Q: How does a small helical protein grip a surface where nonpolar side chains lie among charges and exposed backbone, and water competes for every polar group? The target is an antibiotic biosynthesis monooxygenase from Pseudonocardiaceae, and the design is a 67-residue minibinder.

Target: MVATGGLAGWATVRRPRTTAWKAAAVLLIARFTVTEPEPFTTRAHRALELLLAQRGCLRGLLVRSTESAETWVLTVEFASVSAYRKSMSPFEVREHVIPFLAEADAAETAAYEIVLEADPATVRRHTSLLAADAATVRLGEAGGPAEPR

Starting binder: GPEQVERIKAEAFEFYKDAFPDATPEEDEAFLDAVEAFFRETGGRDDVSPDAVFEKSYARVKREAAQ

The predicted pose of the binder on its target:
């Protein structure tokens, strides 16, 4: 940053405006061909524990294809691209997670920006949020399972 | 093609720098050498993400360092 006298301009450059930026959580998707499920699952569990310990790692799922028993997918949600990339830095992640992820199919591993996210309650809020005002709108705020009001 | 491969390499290195901002020049060089080796060994495939290249290249560096 240049020594700009207009620090107000500096603050604007920091882009607090990006609600979409804040909502731009990313989903890492890695596909594996797995022939020995038990040792694979043990390694995947360890990897998930290490990642979930990172600030900005929000959720992970290990799933298996209903069509092909050898096709497994790990998904991991991070709060941002930066959080995802920084999650690779701790020693335990470098030792146990990066080598595990490296086993995934190179054509099938990537991070994706989450554009739309929903569940019964959130869908109602998202529809209301089209107006940025979740409190005002056609959504029955009571649509979600189990969400306390 | 070759232009896409160069973009992927640059993005993989950006990933690396974001993940390991305090890496030494020697470490940076080892990572970049591993990236070049990946593309040499795969004949310049361009259907890979920078994420995959980062992971596979870093794992290669770790494997070679452990020898």
């Amino acid at each position: 940053m240049v020594a700009t006298g207009g620090l107000a301009g500096w603050a604007t450059v920091r882009r607090p405006r990006t609600t979409a930026w804040k909502a731009a959580a990313v989903l890492l998707i890695a596909r594996f061909t797995v022939t020995e499920p038990e040792p694979f699952t043990t390694r995947a569990h360890r990897a998930l524990e290490l990642l979930l310990a990172q600030r900005g790692c929000l959720r992970g799922l290990l799933v298996r294809s209903t069509e092909s028993a050898e096709t497994w997918v790990l998904t991991v949600e991070f709060a941002s691209v930066s959080a995802y990339r920084k999650s690779m830095s701790p020693f335990e992640v470098r030792e146990h997670v990066i080598p595990f992820l490296a086993e995934a199919d190179a054509a099938e591993t990537a991070a994706y920006e989450i554009v739309l996210e929903a569940d019964p309650a959130t869908v109602r809020r998202h529809t209301s949020l089209l107006a940025a005002d979740a409190a005002t709108v056609r959504l029955g705020e009571a649509g979600g399972p189990a969400e306390p009001r | 093609g070759p232009e896409q491969v160069e973009r992927i390499k640059a993005e993989a290195f950006e990933f690396y720098k974001d993940a390991f901002p305090d890496a030494t020049p020697e470490e940076d060089e080892a990572f970049l050498d591993a990236v070049e080796a990946f593309f040499r060994e795969t004949g310049g495939r361009d259907d890979v993400s920078p994420d995959a290249v980062f992971e596979k290249s870093y794992a290669r560096v770790k494997r070679e360092a452990a020898q």

A: It has to balance covering nonpolar surface against the cost of taking water from polar groups. Every structure and outcome here is computed, with no experimental confirmation.

Q: Explain what the binder edits Asp18→Asn and Phe20→Leu do to binding.

A: They are predicted to impair it, so neither stays. Asp18, in helix 1, loses its salt bridge to target Arg85. In the following loop, Phe20 lies against target Met88, Ser89 and Arg94, whereas leucine reaches only Arg94. Either loss could be responsible.

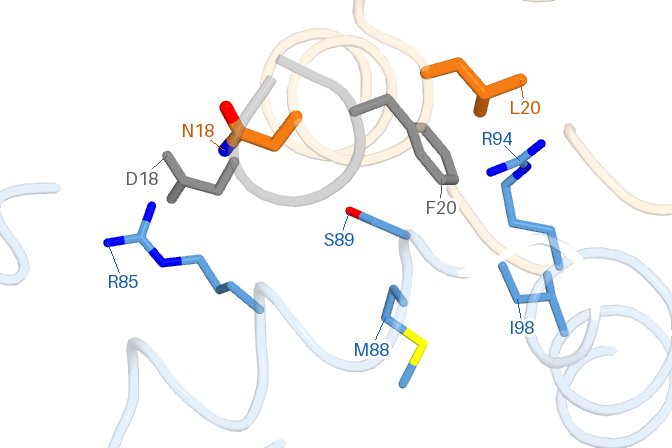
Asp18→Asn and Phe20→Leu, with old side chains gray, new ones orange, and target Arg85, Met88, Ser89, Arg94 and Ile98 blue. In every panel, a dashed line is a polar contact in that particular model; the discussion ignores those that don't recur across predictions.

Q: Does Asp47→Tyr with Lys56→Leu favour or disfavour binding?

A: The pair strongly disfavours predicted binding and is dropped. Binder loop residue Asp47 only grazes the target, but Lys56, in helix 3, hydrogen-bonds to the backbone of target Ala102 and Ala104, which a leucine side chain cannot do. This design cannot be placed reliably, so its contacts are unknown.

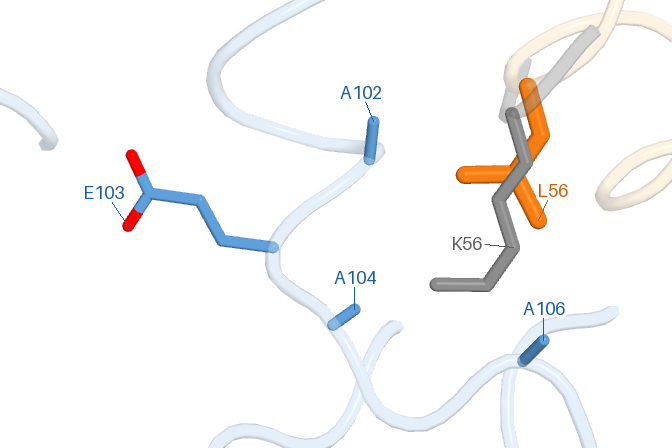
Lys56→Leu beside target Ala102, Glu103, Ala104 and Ala106.

Q: Is Lys56→Ser alone expected to enhance or reduce affinity?

A: It is expected to reduce it greatly, so lysine stays. The pose is again uncertain. Serine can donate a hydrogen bond, but is probably too short to replace lysine's backbone bonds or its contact with target Ala102 and Ala106.

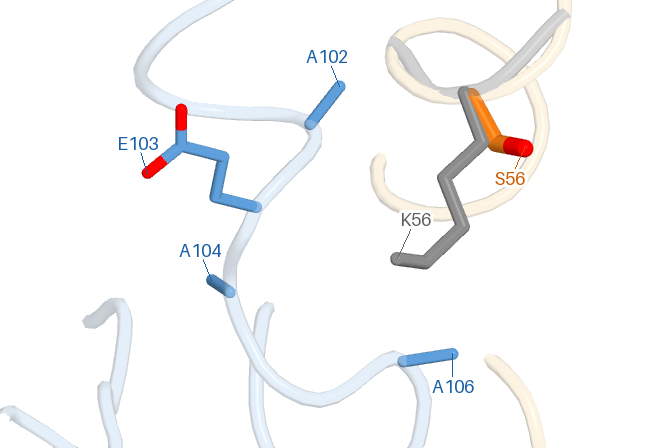
Lys56→Ser, laid onto the earlier design's pose, near target Ala102, Ala104 and Ala106.

Q: Is the Phe54→Trp design tighter or looser than the best design so far?

A: Much looser in the prediction, and it is set aside. Both rings reach from helix 3 to target Met88 and Ile98, and binder Asp51 even gains contacts, so the contacts don't explain the drop. The larger ring may fit awkwardly.

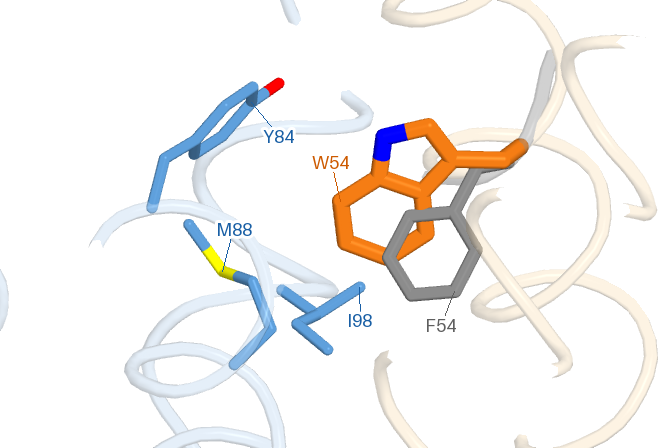
Phe54→Trp with target Tyr84, Met88 and Ile98.

Q: Any binding penalty from Phe20→Gln?

A: Yes, a large predicted one, so the starting design still leads. Glutamine hydrogen-bonds to target Arg94 and the Met88 backbone, but gives up the ring's packing against Met88 and Ser89. The new polar bonds apparently cannot repay that loss.

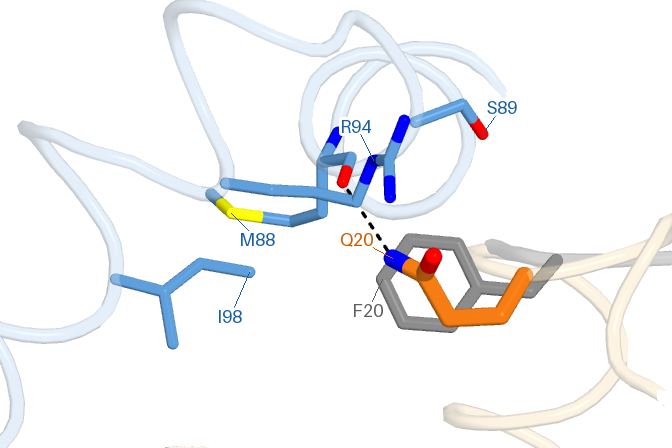
Phe20→Gln with target Met88, Ser89, Arg94 and Ile98.

Q: What do Glu14→Gln and Lys62→Gln together do to binding?

A: They enhance predicted binding, and both carry forward. Binder position 14, in helix 1, only brushes target Arg85 either way. Position 62, in helix 3, trades a salt bridge with target Glu95 for a hydrogen bond to the Arg94 backbone. Exposed salt bridges often contribute little, but this design cannot separate the two edits.

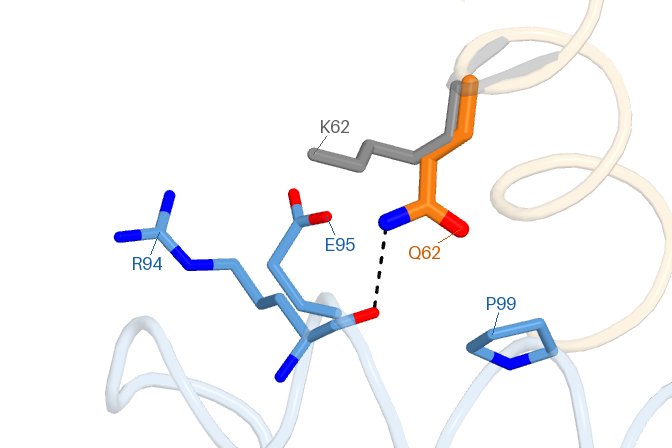
Lys62→Gln near target Arg94, Glu95 and Pro99.

Q: Comment on whether Glu55→Phe favours or disfavours binding.

A: It favours modelled binding and joins the best design so far. Glutamate at this helix 3 position rests against target Leu101 and Ala102. Phenylalanine keeps those partners and adds Tyr84, Met88 and Thr109. A ring probably suits this largely nonpolar patch better than a carboxylate, which is costly to remove from water.

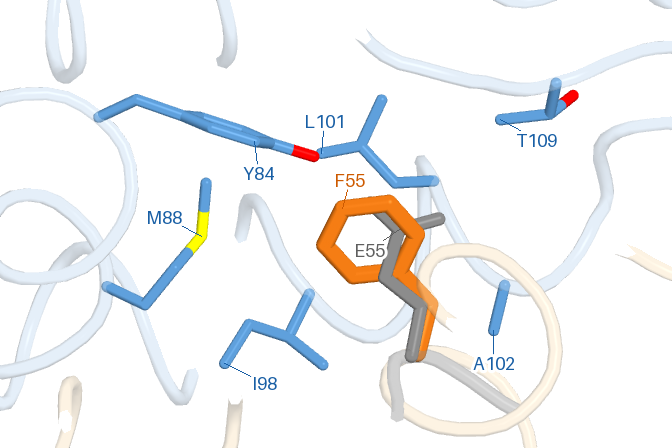
Glu55→Phe among target Tyr84, Met88, Ile98, Leu101, Ala102 and Thr109.

Q: Should Ala19→Leu raise or lower affinity?

A: It is expected to lower it, so alanine stays. Leucine, in helix 1, turns a light touch on target Met88 and Ser89 into real packing. However, binder Phe20 and Phe54 lose Met88, and Asp18 stops packing against target Arg85. The added bulk seems to displace its neighbours.

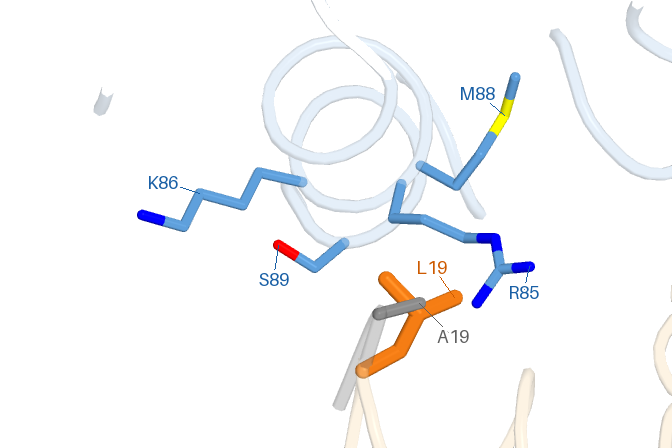
Ala19→Leu beside target Arg85, Lys86, Met88 and Ser89.

Q: Does Ala37→Ser make a tighter or a looser binder?

A: Neither; computed affinity is about level, and the edit is not kept. Neither residue at this helix 2 position makes lasting contact with the target.

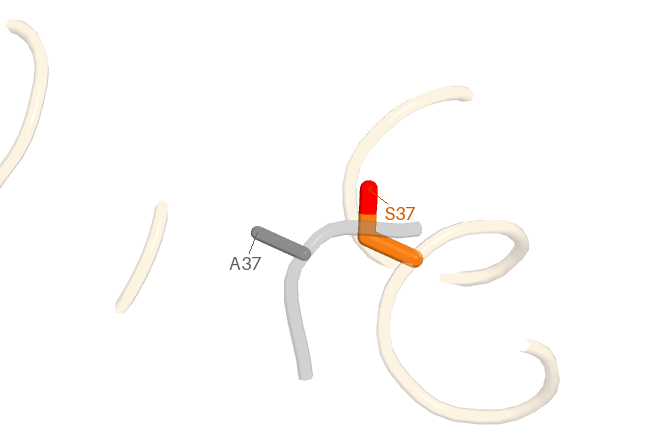
Ala37→Ser, with no target residue close enough to draw.

Q: Is there a penalty for Ala19→Asp with Gln62→Met?

A: Yes, a heavy one is predicted, and both are discarded. Asp19 makes a backbone hydrogen bond with target Ser89, while Met62 exchanges glutamine's hydrogen bond for contact with target Arg94, Glu95 and Pro99. The binder's rings also change partners: Phe15 loses Met88, and Phe55 loses Tyr84 while gaining Leu28 and Ile98. That shift may be the cost, though neither edit can be singled out.

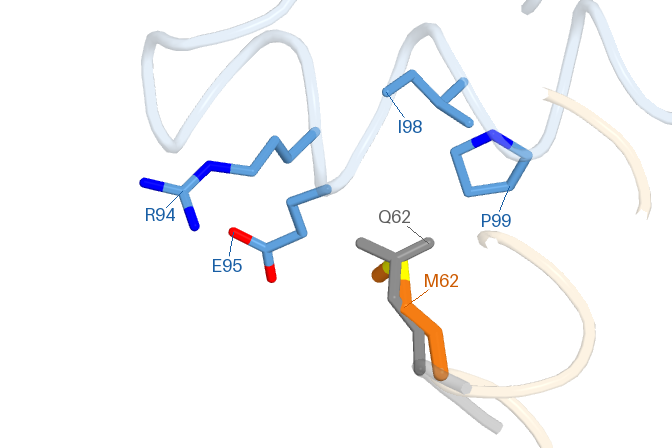
Gln62→Met with target Arg94, Glu95, Ile98 and Pro99.

Q: Explain how Ser49→Gly with Asp51→Gln affects binding.

A: The pair severely impairs predicted binding and is dropped. Binder loop residue Ser49 hydrogen-bonds to the target backbone at Ala106 and Thr109; the more flexible glycine merely skims Ala106. In helix 3, Gln51 keeps aspartate's hydrogen bond to target Tyr84 and adds one to the Ala111 backbone. Meanwhile binder Phe54 loses Met88 and Phe55 loses Tyr84. A loosened loop or the longer side chain could be to blame.

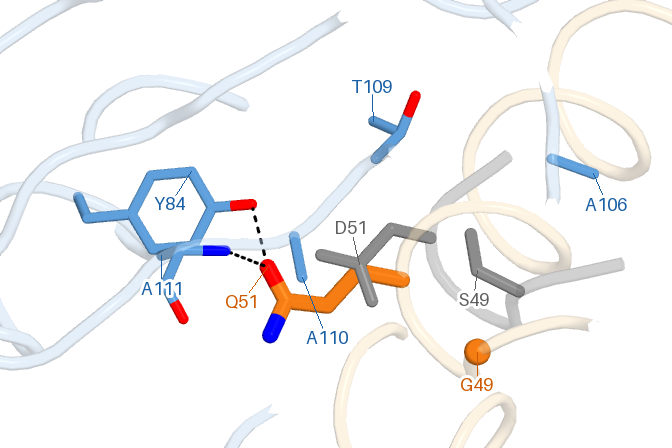
Ser49→Gly and Asp51→Gln near target Tyr84, Ala106, Thr109, Ala110 and Ala111.

Q: Do Gln14→Glu and Gln62→Leu favour or disfavour binding?

A: They do neither in the prediction, so the glutamines remain. Position 14 stays peripheral, and Leu62 leans on target Pro99 instead of bonding to Arg94. That hydrogen bond therefore looks replaceable.

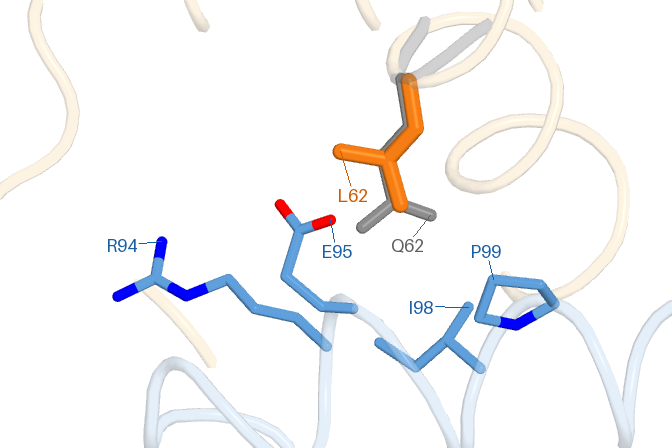
Gln62→Leu with target Arg94, Glu95, Ile98 and Pro99.

Q: Is Asp51→Phe with Lys56→Leu expected to enhance or reduce affinity?

A: It is expected to reduce it sharply, and neither edit stays. Both new side chains touch the target, but the hydrogen bonds to its Tyr84 and to the Ala102 and Ala104 backbone vanish. Binder Phe55 also loses Tyr84. This fits the earlier losses on replacing Lys56, leaving Phe51's share unknown.

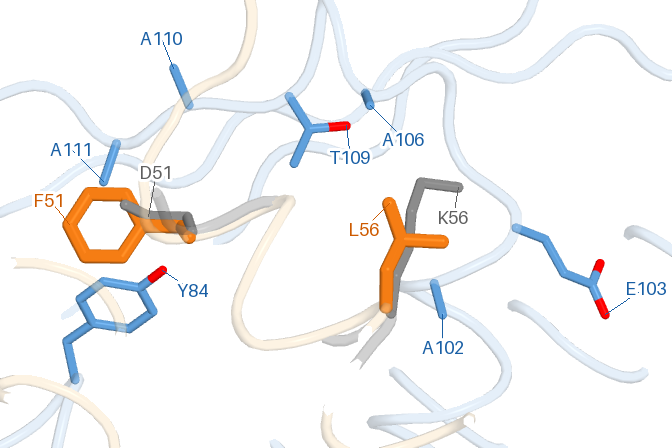
Asp51→Phe and Lys56→Leu near target Tyr84, Ala102, Ala106, Ala110 and Ala111.

Q: Is the design with only Gln14→Glu tighter or looser?

A: Neither; modelled affinity roughly matches the best design so far, which keeps Gln14. Both residues scarcely reach target Arg85. This suggests that Lys62→Gln supplies the gain in the earlier pair.

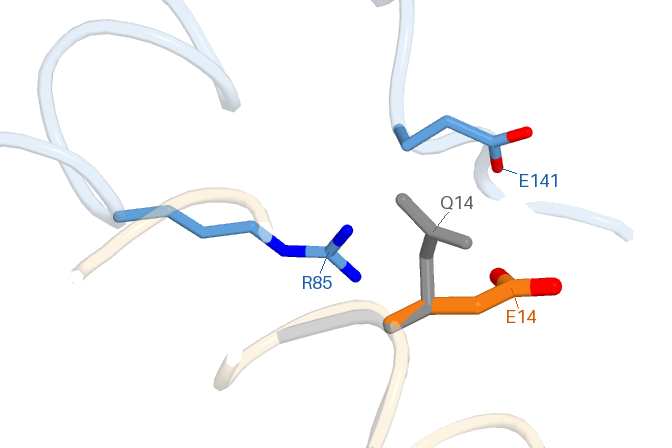
Gln14→Glu, with the old binder laid onto the new pose, near target Arg85 and Glu141.

Q: Any penalty from Glu26→Ala with Phe55→Arg?

A: Yes, a large computed penalty, so both are rejected. Position 26, in helix 2, has no stable target contact, which makes Arg55 the likelier cause. It hydrogen-bonds to target Tyr84 and still meets Leu101 and Ala102, but loses Met88 and Thr109 and returns a charge to the nonpolar patch.

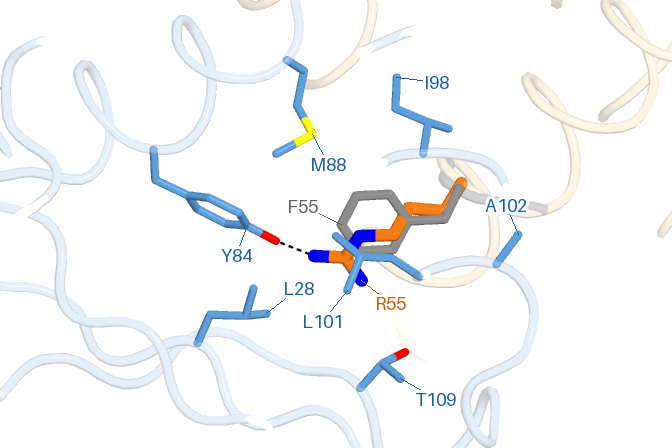
Phe55→Arg among target Tyr84, Met88, Leu101, Ala102 and Thr109.

Q: What does Phe54→Leu do to binding?

A: It leaves predicted binding about unchanged and is not adopted. Leucine lacks the ring's steady contact with target Met88 and Ile98, so that contact seems dispensable. Given the tryptophan result, this position appears to tolerate shrinking better than growing.

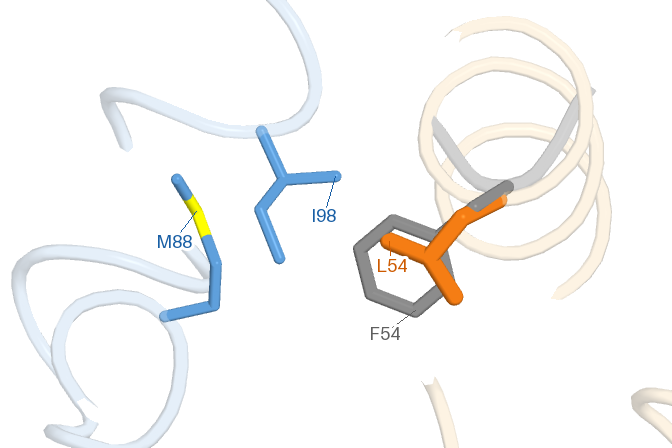
Phe54→Leu beside target Met88 and Ile98.

Q: Does Arg45→Ser favour or disfavour binding?

A: Neither, by prediction, so arginine remains. This binder loop residue only just reaches target Ala106 and Ala107, and serine loses that touch at no apparent cost.

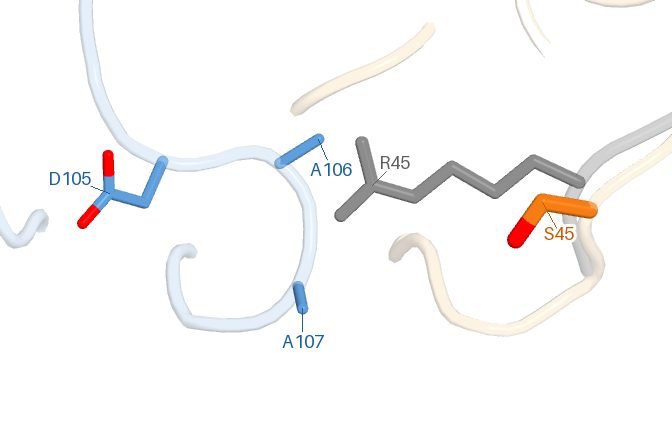
Arg45→Ser near target Asp105, Ala106 and Ala107.

Q: Should Gln14→Glu with Ala59→Val enhance or reduce affinity?

A: The pair is expected to do neither and is not kept. Position 14 stays marginal. Val59, in helix 3, settles against target Ile98, Pro99 and Ala102, which alanine hardly reaches, while binder Phe55 trades Thr109 for Ile98. The extra contact brings no evident gain.

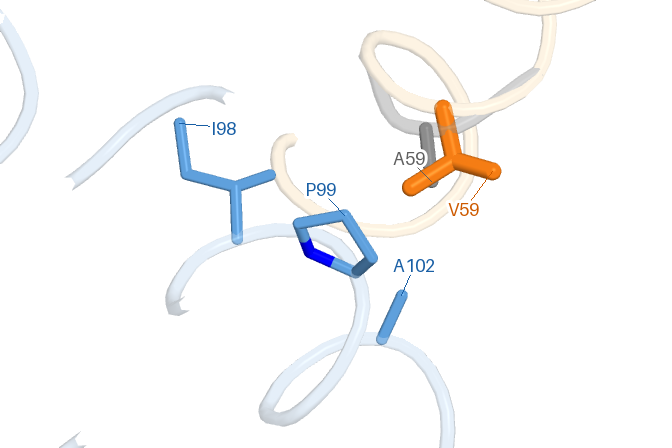
Ala59→Val with target Ile98, Pro99 and Ala102.

Q: Is the design with Phe20→Trp and Tyr58→Gln tighter or looser?

A: Neither; predicted affinity is similar, and the best design so far stands. Trp20 loses target Met88, but lies against Ser89, Arg94 and Ile98 and hydrogen-bonds to the Ser89 backbone. In helix 3, Gln58 keeps tyrosine's contact with Ile98 but loses Arg94, which binder Gln62 now rests against. Gains and losses may cancel.

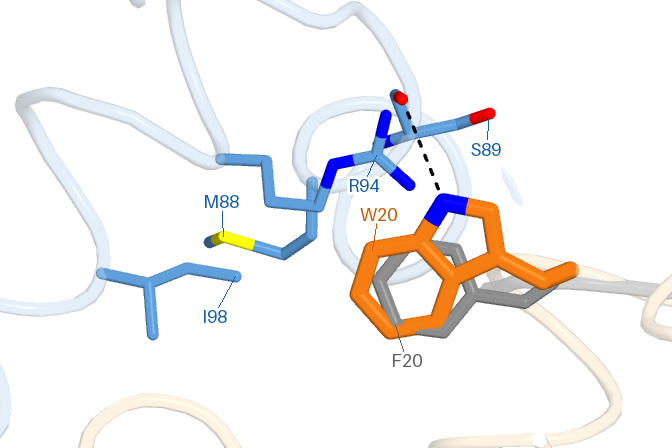
Phe20→Trp with target Met88, Ser89, Arg94 and Ile98.

Q: Which design is best overall?

A: The one carrying Glu14→Gln, Glu55→Phe and Lys62→Gln. It is predicted to bind far better than the start, with a confidently modelled interface.

Final binder: GPEQVERIKAEAFQFYKDAFPDATPEEDEAFLDAVEAFFRETGGRDDVSPDAVFFKSYARVQREAAQ

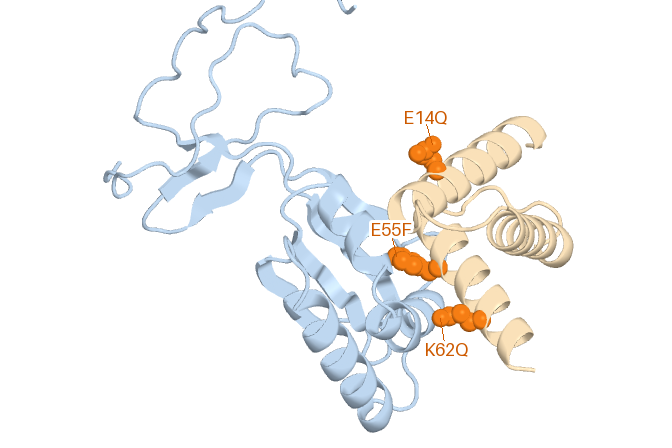
The final complex, with the target pale blue, the binder pale orange, and side chains that differ from the start as orange spheres.

Q: What does this target want from a binder?

A: The predictions favour aromatic cover around target Met88. Binder Phe55 does better there than glutamate or arginine, Phe20 does much better than glutamine, and Phe15 lies alongside, though no edit tests it.

Around those rings, they favour polar groups that reach the target's backbone, most clearly the long Lys56. Binder Ser49 also bonds to backbone, Asp51 to target Tyr84 and Asp18 to target Arg85, though the evidence for each comes from paired edits. Binder position 62 seems to suit neutral glutamine or leucine, while methionine appears only in a pair that fares badly.

The predictions argue against extra bulk at binder positions 19 and 54, charge at 55, and replacing Lys56. They also suggest judging each new contact by what it displaces, since several poorer designs add contacts while the binder's rings lose hold of target Tyr84 or Met88.